Minibinder design against ribosomal RNA large subunit methyltransferase H

The target was ribosomal RNA large subunit methyltransferase H from Erysipelothrix.

Target sequence: MIKIIAIGKIKEKPMQALIQEYEKRLKPIHSVEMIELTNSNKSDVTSIIEDECQRILEKIDDRDYVVLMDLSGKDLDSVSMSEKIMDLIDMGKPITFIIGGSHGVNQSIRERSNYRWKISNLTFPHQLVRLMLYEQVYRFFMISKNHPYHK

Starting binder sequence: GESFSFDESAMDSEAFEKAAEQLKEVIKEAESLSPEEYTEKTREALENLARAMAKGSSPEALEEFRRFLYQ

Folding the sequences together gives this model.
Amino acid sequence: MIKIIAIGKIKEKPMQALIQEYEKRLKPIHSVEMIELTNSNKSDVTSIIEDECQRILEKIDDRDYVVLMDLSGKDLDSVSMSEKIMDLIDMGKPITFIIGGSHGVNQSIRERSNYRWKISNLTFPHQLVRLMLYEQVYRFFMISKNHPYHK
Amino acid sequence: GESFSFDESAMDSEAFEKAAEQLKEVIKEAESLSPEEYTEKTREALENLARAMAKGSSPEALEEFRRFLYQ
Repeated sequence: MIKIIAIGKIKEKPMQALIQEYEKRLKPIHSVEMIELTNSNKSDVTSIIEDECQRILEKIDDRDYVVLMDLSGKDLDSVSMSEKIMDLIDMGKPITFIIGGSHGVNQSIRERSNYRWKISNLTFPHQLVRLMLYEQVYRFFMISKNHPYHK
Repeated sequence: GESFSFDESAMDSEAFEKAAEQLKEVIKEAESLSPEEYTEKTREALENLARAMAKGSSPEALEEFRRFLYQ
């Protein structure tokens, strides 16, 4: 089981359709669940972050291996990341990827995470990050089948 | 950063729709493509989509996007 928890909603219909196609292609390969959480309606940044992080934590099971998509995370190539993810799957470990809101996450999420994965030194639009994660998840399975997919 | 202050009104909707459709078609045929063909086609489509979504993004942002996905 792979779970993706993201703050925010995909608004653009072409992006919705594209994500649906990824889900369709993944369905016969592995269970992948997207959990979209609404943005906080609190009035200040600190309260927004606290509210969003608490809601994220509530969706994480104690046994989950948690990967936080984070600017200060480690930069692994697709092969190394695929090996890590596939090893966890082989052990029967549930995996959760977290994409935080526009204000980021707090220490409670960082402490819960087992791994912080850096997408880039630059920040990207929320919808693009989600798409990038779907493509990477698909590539994890393609690499595990000894496809020279990544080069 | 300011390159990621995504404003939906600043997105190139026509380019975005075209790039999203291009990528969707690659994903639909993924099992019939060689790994090299899939990688090449997805790279082109994802780059086009990133350009459409992050209009005004620097060349550095696109290079980091490319680096994450493909090196």

All structures were computer models, and every effect on binding was predicted from them rather than measured.

Trial 1. The binder received four edits: Glu8 to Ala, Pro35 to Thr, Ala54 to Gly and Phe68 to Arg. Phe68, in helix 3, had rested against target Trp117, Ile119, Met132 and Gln136, and Pro35, in helix 2, against target His147 and Pro148; the two loop residues had no steady partners. Predicted binding was weaker, and the starting design remained the running best. The binder shifted, Thr35 made no steady contact, and Arg68 only brushed target Ser78 and Asn121. A charged side chain probably suited the largely hydrophobic site poorly, though other edits may have contributed.

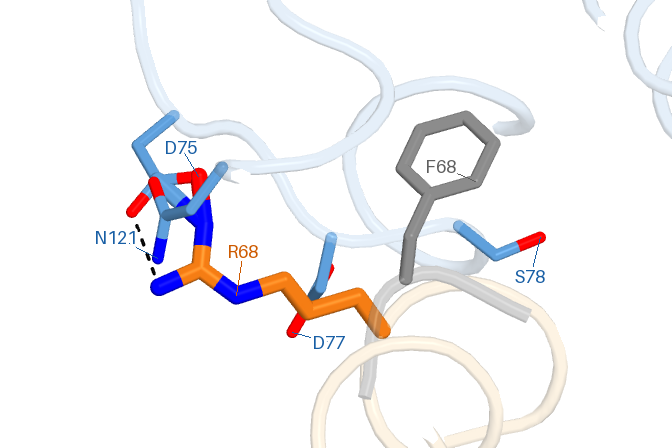
Phe68 to Arg near target Asp75, Asp77, Ser78 and Asn121, with the old binder laid onto the new pose (old side chain gray, new orange, target residues blue). Each close-up shows one of several predicted models, with close polar atoms joined by dashes; the discussion ignores those that don't recur across predictions.

Trial 2. Phe6 to Tyr altered a loop residue touching target Pro125, and Lys28 to Trp a helix 1 residue touching target Glu21. The pair was predicted to weaken binding and was dropped. Both residues kept their partners, and Trp28 added a hydrogen bond to target Glu21, but the backbone of binder Leu69 lost one to target Arg139. These contacts did not clearly explain the decline.

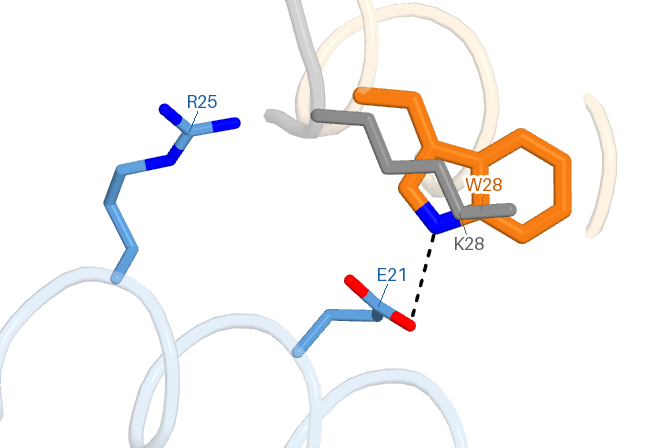
Lys28 to Trp beside target Glu21 and Arg25.

Trial 3. Glu8 to Gln came with Leu46 to Lys. Glu8 had no regular contact, while Leu46, in helix 2, lay against target Leu131 and Glu135. Predicted binding was reduced, and neither edit was kept. Gln8 reached target Pro125, and Lys46 formed a salt bridge with target Glu135 but sat near the positive target Arg139. The binder shifted, and its Leu23 and Met53 lost hydrophobic contacts. Repulsion and disturbed packing may have outweighed the salt bridge.

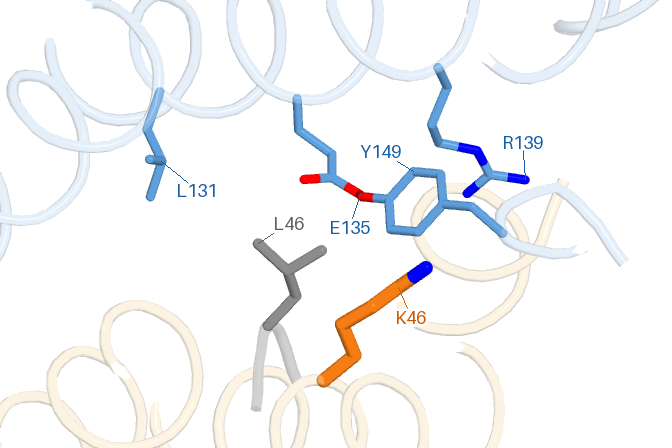
Leu46 to Lys among target Leu131, Glu135, Arg139 and Tyr149.

Trial 4. The only edit was Pro35 to Leu, at the residue touching target His147 and Pro148. Predicted binding was stronger, making this the running best. Leu35 settled against target Ile143. Binder Thr39 gained a hydrogen bond to target Arg139 as binder Leu69 lost its own, and binder Phe4 gained a backbone hydrogen bond with target Thr123. Leucine probably offered a better hydrophobic reach than proline's compact ring.

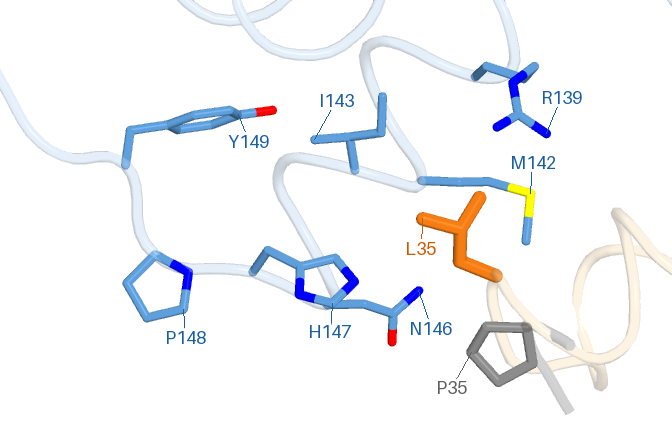
Pro35 to Leu with target Arg139, Ile143, His147 and Pro148.

Trial 5. Glu8 to Pro was paired with the reversal Leu35 to Pro; the old residues touched target Pro125 and Ile143, respectively. Predicted binding was much weaker, so the trial 4 design stood. Pro8 only grazed target Glu12, and Pro35 met target Asn146 instead. Undoing the leucine probably accounted for some of the loss, and proline may also have constrained the loop.

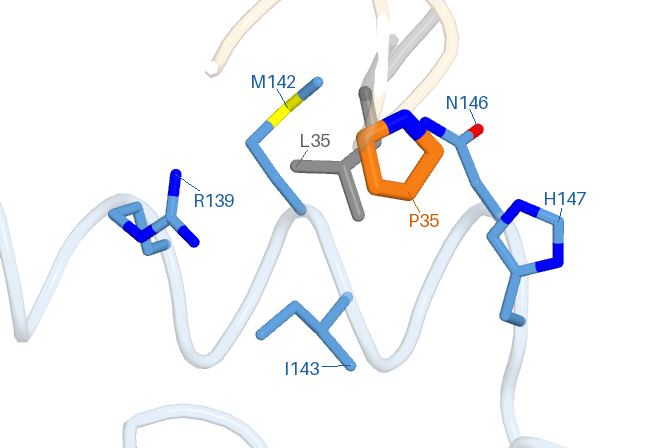
Leu35 to Pro near target Met142, Ile143 and Asn146.

Trial 6. The edits were Tyr38 to Leu and Phe65 to Met. Tyr38, in helix 2, had hydrogen-bonded to target Glu135 and leaned on target Tyr138 and Met142; Phe65, in helix 3, touched target Leu128 and Met132. With predicted binding reduced, both were discarded. Leu38 retained only target Met142, while Met65 contacted target Phe124 and Met132. Losing tyrosine's ring and hydroxyl was a plausible cause, though it was not tested alone.

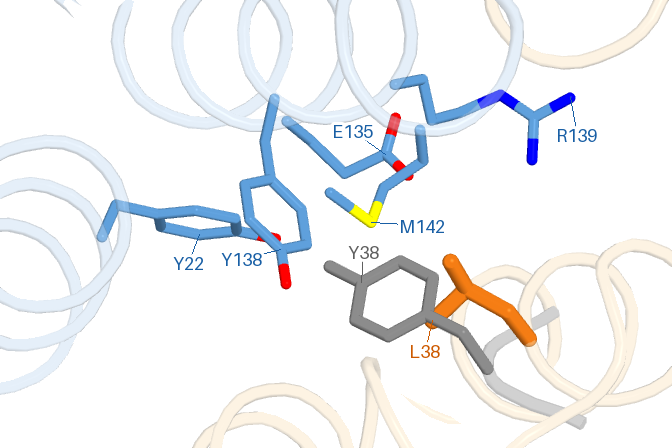
Tyr38 to Leu with target Tyr22, Glu135, Tyr138 and Met142.

Trial 7. This trial combined Lys28 to Gln, Thr39 to Gln, Leu49 to Phe and Phe68 to Leu. On the target, Lys28 had engaged Glu21 and Arg25, the helix 2 residues Thr39 and Leu49 had engaged Arg139 and Leu131, respectively, and Phe68 had covered the patch around Met132. Predicted binding was greatly reduced, and nothing was kept. Gln28 held its contacts and Phe49 added target Leu18, but Gln39 lost the hydrogen bond to target Arg139, and Leu68 left target Trp117, Met132 and Gln136. Either loss could have mattered.

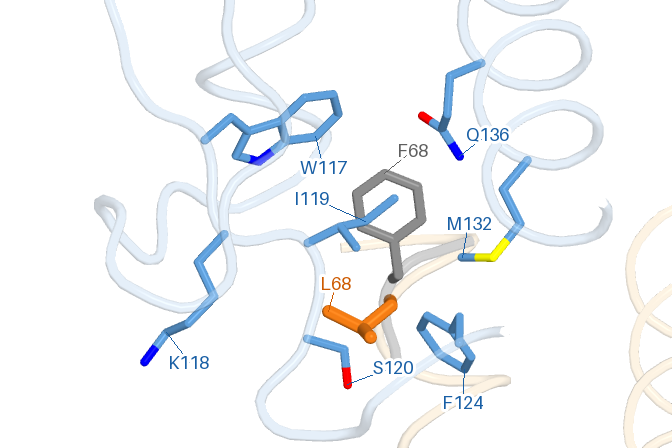
Phe68 to Leu among target Trp117, Ile119, Phe124 and Met132.

Trial 8. The edits were Lys28 to Tyr, Ser34 to Leu, Phe65 to Ser and Leu69 to Trp. Their old target partners were, in order, Glu21 and Arg25; Met142 and Asn146, faintly; Leu128 and Met132; and Glu135. The set was predicted to weaken binding greatly and was dropped. The binder could not be placed reliably, so its new contacts were unknown. Removing a hydrophobic ring from helix 3 while adding bulk one turn away may have spoiled the fit.

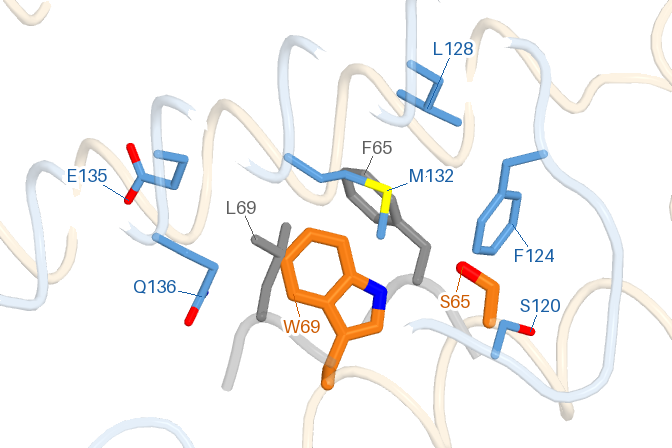
Leu69 to Trp and Phe65 to Ser, laid onto the earlier pose, near target Leu128, Met132 and Glu135.

Trial 9. Leu35 to Ile changed only the residue lying against target Ile143. Predicted binding was essentially unchanged, and leucine stayed. Ile35 touched target Met142 instead, and binder Phe4 lost its backbone hydrogen bond with target Thr123. This hydrophobic patch seemed to accept either branched shape.

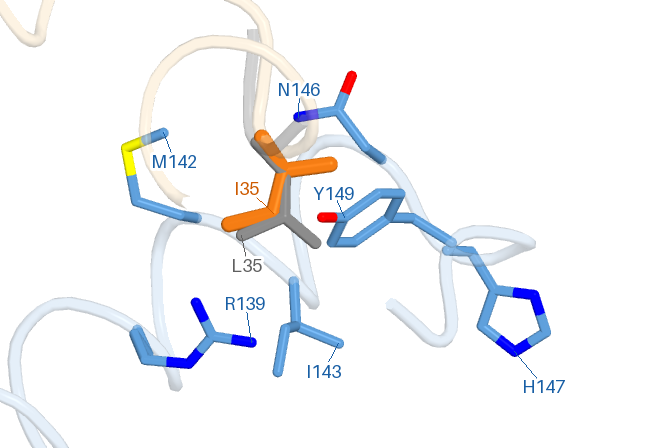
Leu35 to Ile beside target Met142 and Ile143.

Trial 10. Leu35 to Ile returned with Leu23 to Met, Lys24 to Val and Glu60 to Lys. In helix 1, Leu23 had touched target Leu18, and Lys24 target Ala17 and Glu21; Leu35 met target Ile143, and Glu60 skimmed target Leu122. Predicted binding was about the same, leaving the running best in place. Met23 and Lys60 kept those partners, Val24 met target Leu18 and Glu21, and Ile35 spanned target Arg139, Met142 and Ile143. The edits were apparently tolerated, unless their effects cancelled.

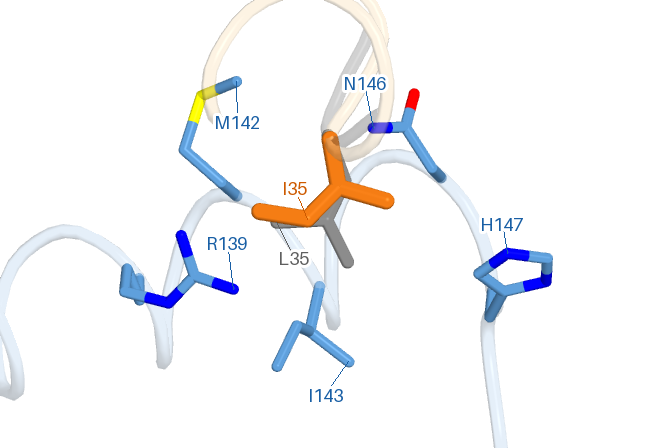
Leu35 to Ile with target Arg139, Met142 and Ile143.

Trial 11. Phe68 to Ile, made alone, removed the ring contacting target Trp117, Ile119, Met132 and Gln136. Predicted binding was weaker, so phenylalanine stayed. Ile68 kept target Ile119 and Met132 but traded the other two for target Ser120 and Phe124, and binder Arg67 lost its salt bridge with target Asp75. Hydrophobicity alone seemed insufficient: a preference for the longer, flat ring would also fit the arginine and leucine results.

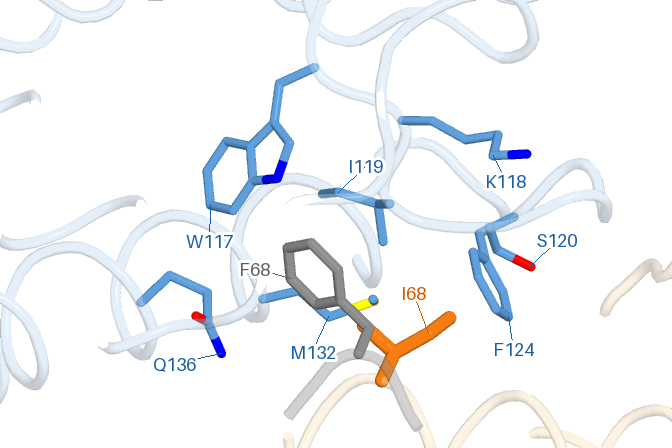
Phe68 to Ile among target Trp117, Ile119, Met132 and Gln136.

Trial 12. Ile27 to His, Leu35 to Tyr, Met53 to Tyr and Phe65 to Val came together. The old target partners were, in order, Glu21, Tyr22 and Arg25; Ile143; Met15 and Leu128; and Leu128 and Met132. Predicted binding hardly changed, and the edits were not adopted. His27 reached target Tyr138, Tyr35 added target Arg139, and Tyr53 added target Pro125 and a hydrogen bond to target Gln127, while Val65 touched only target Phe124. Gains from the larger residues may have offset the smaller valine.

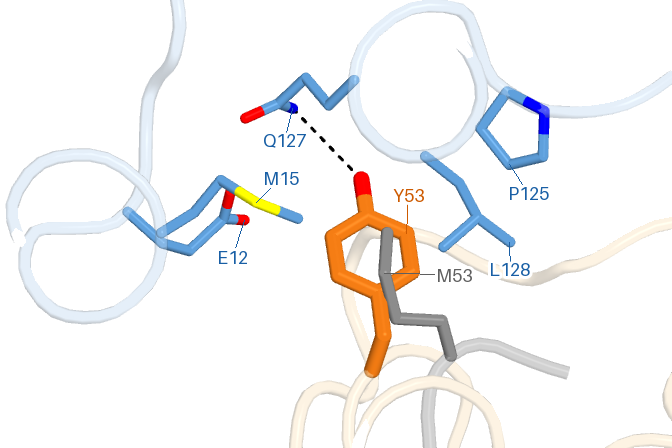
Met53 to Tyr with target Met15, Pro125, Gln127 and Leu128.

Trial 13. Leu49 to Trp replaced a residue touching target Leu131, and Ala61 to Val one in light contact with target Leu122 and Phe124. Predicted binding was far weaker, and both were rejected. Trp49 lay against target Met15 and Leu128, Val61 stayed marginal, and binder Met11, Phe16 and Glu17 lost contacts with target Glu12 or Pro14. The bulky indole may have wedged that end of helix 1 away.

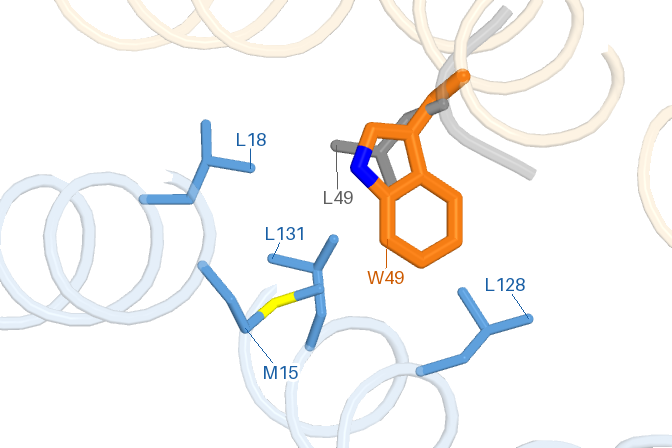
Leu49 to Trp among target Met15, Leu18, Leu128 and Leu131.

Trial 14. Glu2 to Pro was combined with Lys28 to Arg. Glu2, in the first loop, had no steady partner; Lys28 touched target Glu21 and made a backbone hydrogen bond to target Arg25. Predicted binding was improved, and both edits entered the running best. Pro2 met target Leu122, and binder Phe4 moved onto target Phe124, Pro125 and Leu128. Arg28 formed a salt bridge with target Glu21 despite the like charge of target Arg25 nearby. The bridge, the repacked loop or both could have been responsible.

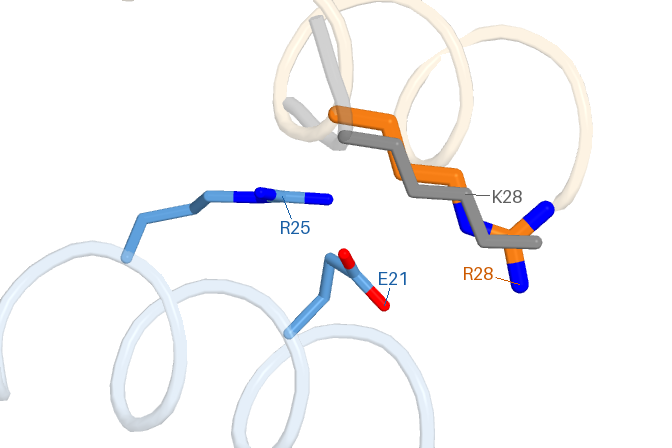
Lys28 to Arg beside target Glu21 and Arg25.

Trial 15. The edits were Glu8 to Lys and Leu23 to Arg. Glu8 had been near the similarly charged target Glu12, and Leu23 against target Leu18 and Leu131. Predicted binding was sharply reduced, so the trial 14 design stood. No dependable bound arrangement emerged. Burying arginine's charge against two leucines was a likely difficulty, but no contacts were available to confirm it.

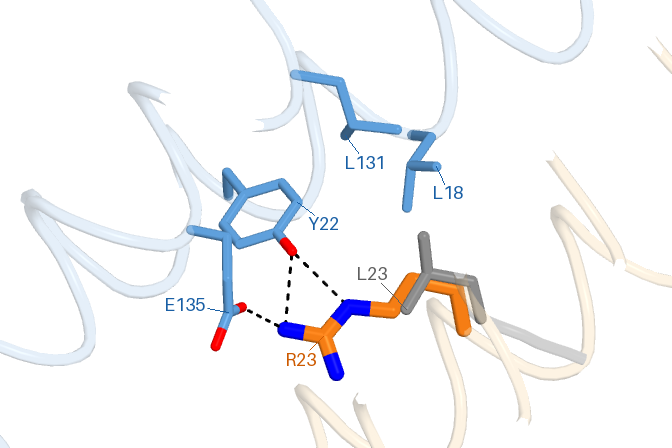
Leu23 to Arg with target Leu18, Tyr22, Leu131 and Glu135.

Trial 16. Glu8 to Asp, Tyr38 to Phe, Thr39 to Gln and Glu64 to Arg were made together. Tyr38 had hydrogen-bonded to target Tyr22 and Glu135, and Thr39 to target Arg139; Glu8 lay near target Glu12, and Glu64 against target Leu122. The combination was predicted to weaken binding greatly and was discarded. The binder shifted, moving Phe38 onto target Glu21, Tyr22 and Arg25 and leaving the other three with little or no contact. The lost hydrogen bonds had probably helped hold helix 2 in place.

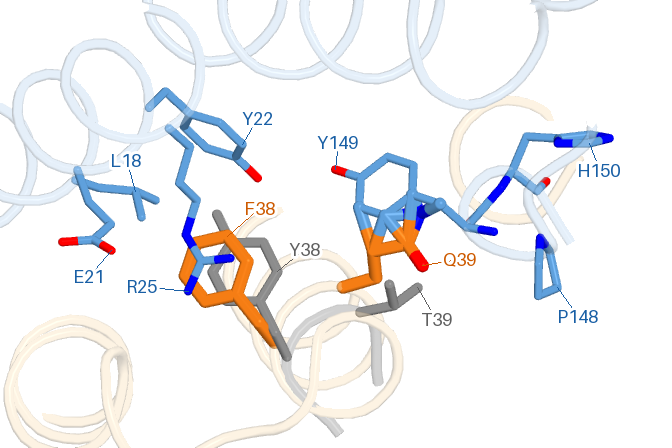
Tyr38 to Phe and Thr39 to Gln, with the old binder laid onto the new pose, near target Glu21, Tyr22, Arg25 and Tyr149.

Trial 17. Glu8 to Tyr changed the loop residue near target Glu12, and Ala20 to Arg a helix 1 residue against target Leu18. Predicted binding was much weaker, and neither edit survived. The modelling left the binder's position uncertain. A site occupied by alanine's methyl group may have had no room for a long, charged side chain.

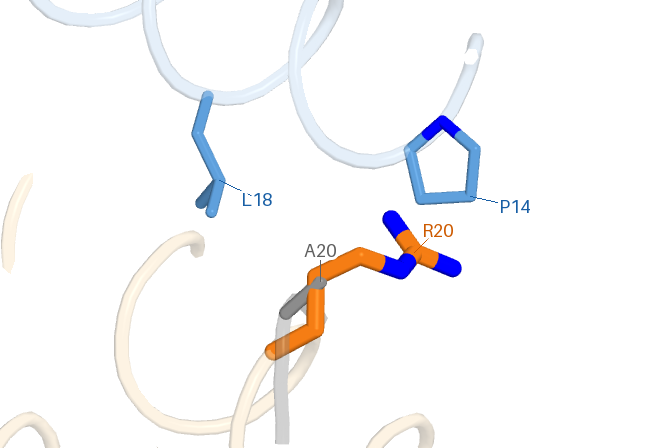
Ala20 to Arg beside target Pro14 and Leu18.

Trial 18. The edits were Ser13 to Tyr, Lys24 to Leu, Leu49 to Ile and Glu64 to Arg. Ser13 had no regular partner, Lys24 touched target Glu21, Leu49 grazed target Met15, Leu18 and Leu131, and Glu64 touched target Leu122. Predicted binding was stronger, and all four were kept. Tyr13 reached target Pro14 and Leu24 added target Leu18, while Ile49 remained in light contact and Arg64 kept its partner. Binder Pro2 and Phe4 lost contacts gained earlier. Broader hydrophobic contact along helix 1 was a plausible explanation, though no edit was isolated.

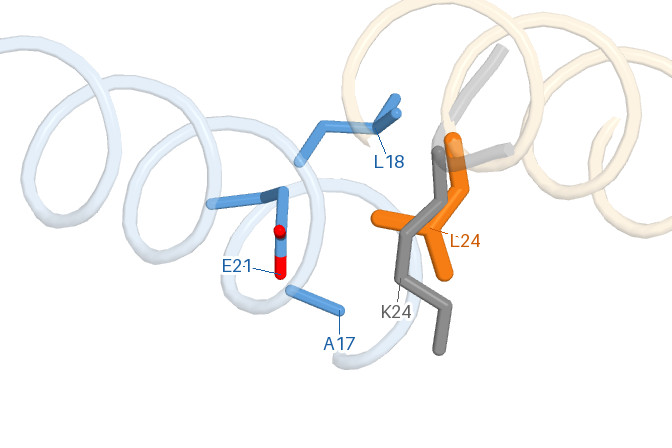
Lys24 to Leu with target Ala17, Leu18 and Glu21.

The trial 18 design was the best overall, with a confidently modelled interface and far stronger predicted binding than the start. It carried Glu2 to Pro, Ser13 to Tyr, Lys24 to Leu, Lys28 to Arg, Pro35 to Leu, Leu49 to Ile and Glu64 to Arg.

Final binder sequence: GPSFSFDESAMDYEAFEKAAEQLLEVIREAESLSLEEYTEKTREALENIARAMAKGSSPEALERFRRFLYQ

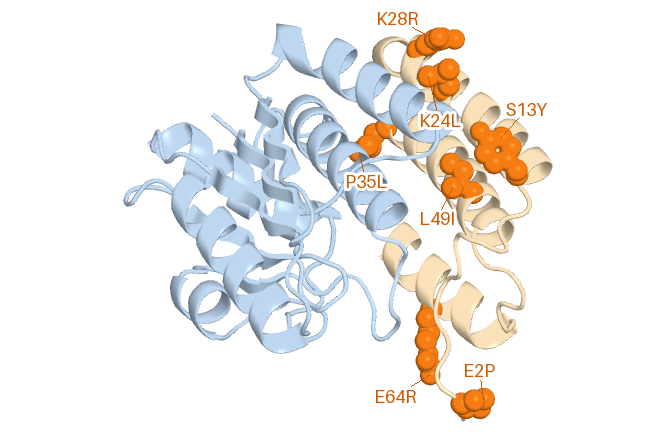
The final complex, with the target pale blue, the binder pale orange and side chains that differ from the start as orange spheres.

Along helix 1, the predictions favored a mostly hydrophobic face: binder Tyr13, Phe16, a small Ala20, Leu23, Leu24 and Ile27 together covered target Pro14, Met15, Leu18, Tyr22 and Leu131. Arginine appeared to suit binder position 28, where it paired with target Glu21, but at positions 20 and 23 it accompanied large predicted losses.

In helix 2, they favored leucine or isoleucine over proline at binder position 35, facing target Met142 and Ile143. They also favored keeping the hydroxyl-bearing binder Tyr38 and Thr39 for hydrogen bonds to target Tyr22, Glu135 and Arg139, and nonpolar binder Leu46 and Met53 against target Leu131 and Leu128. Designs with lysine at binder position 46 or an aromatic ring at 49 fared worse, always alongside other edits.

In helix 3, the clearest predicted preference was for binder Phe68 against target Ile119 and Met132, rather than an aliphatic or charged residue. Binder Phe65 covered target Phe124, Leu128 and Met132, although valine was tolerated in one combination. In the first loop, binder Phe6 and Glu8 lay against target Pro125; every trial that replaced Glu8 reduced predicted binding, but none changed it alone, so its importance remained uncertain.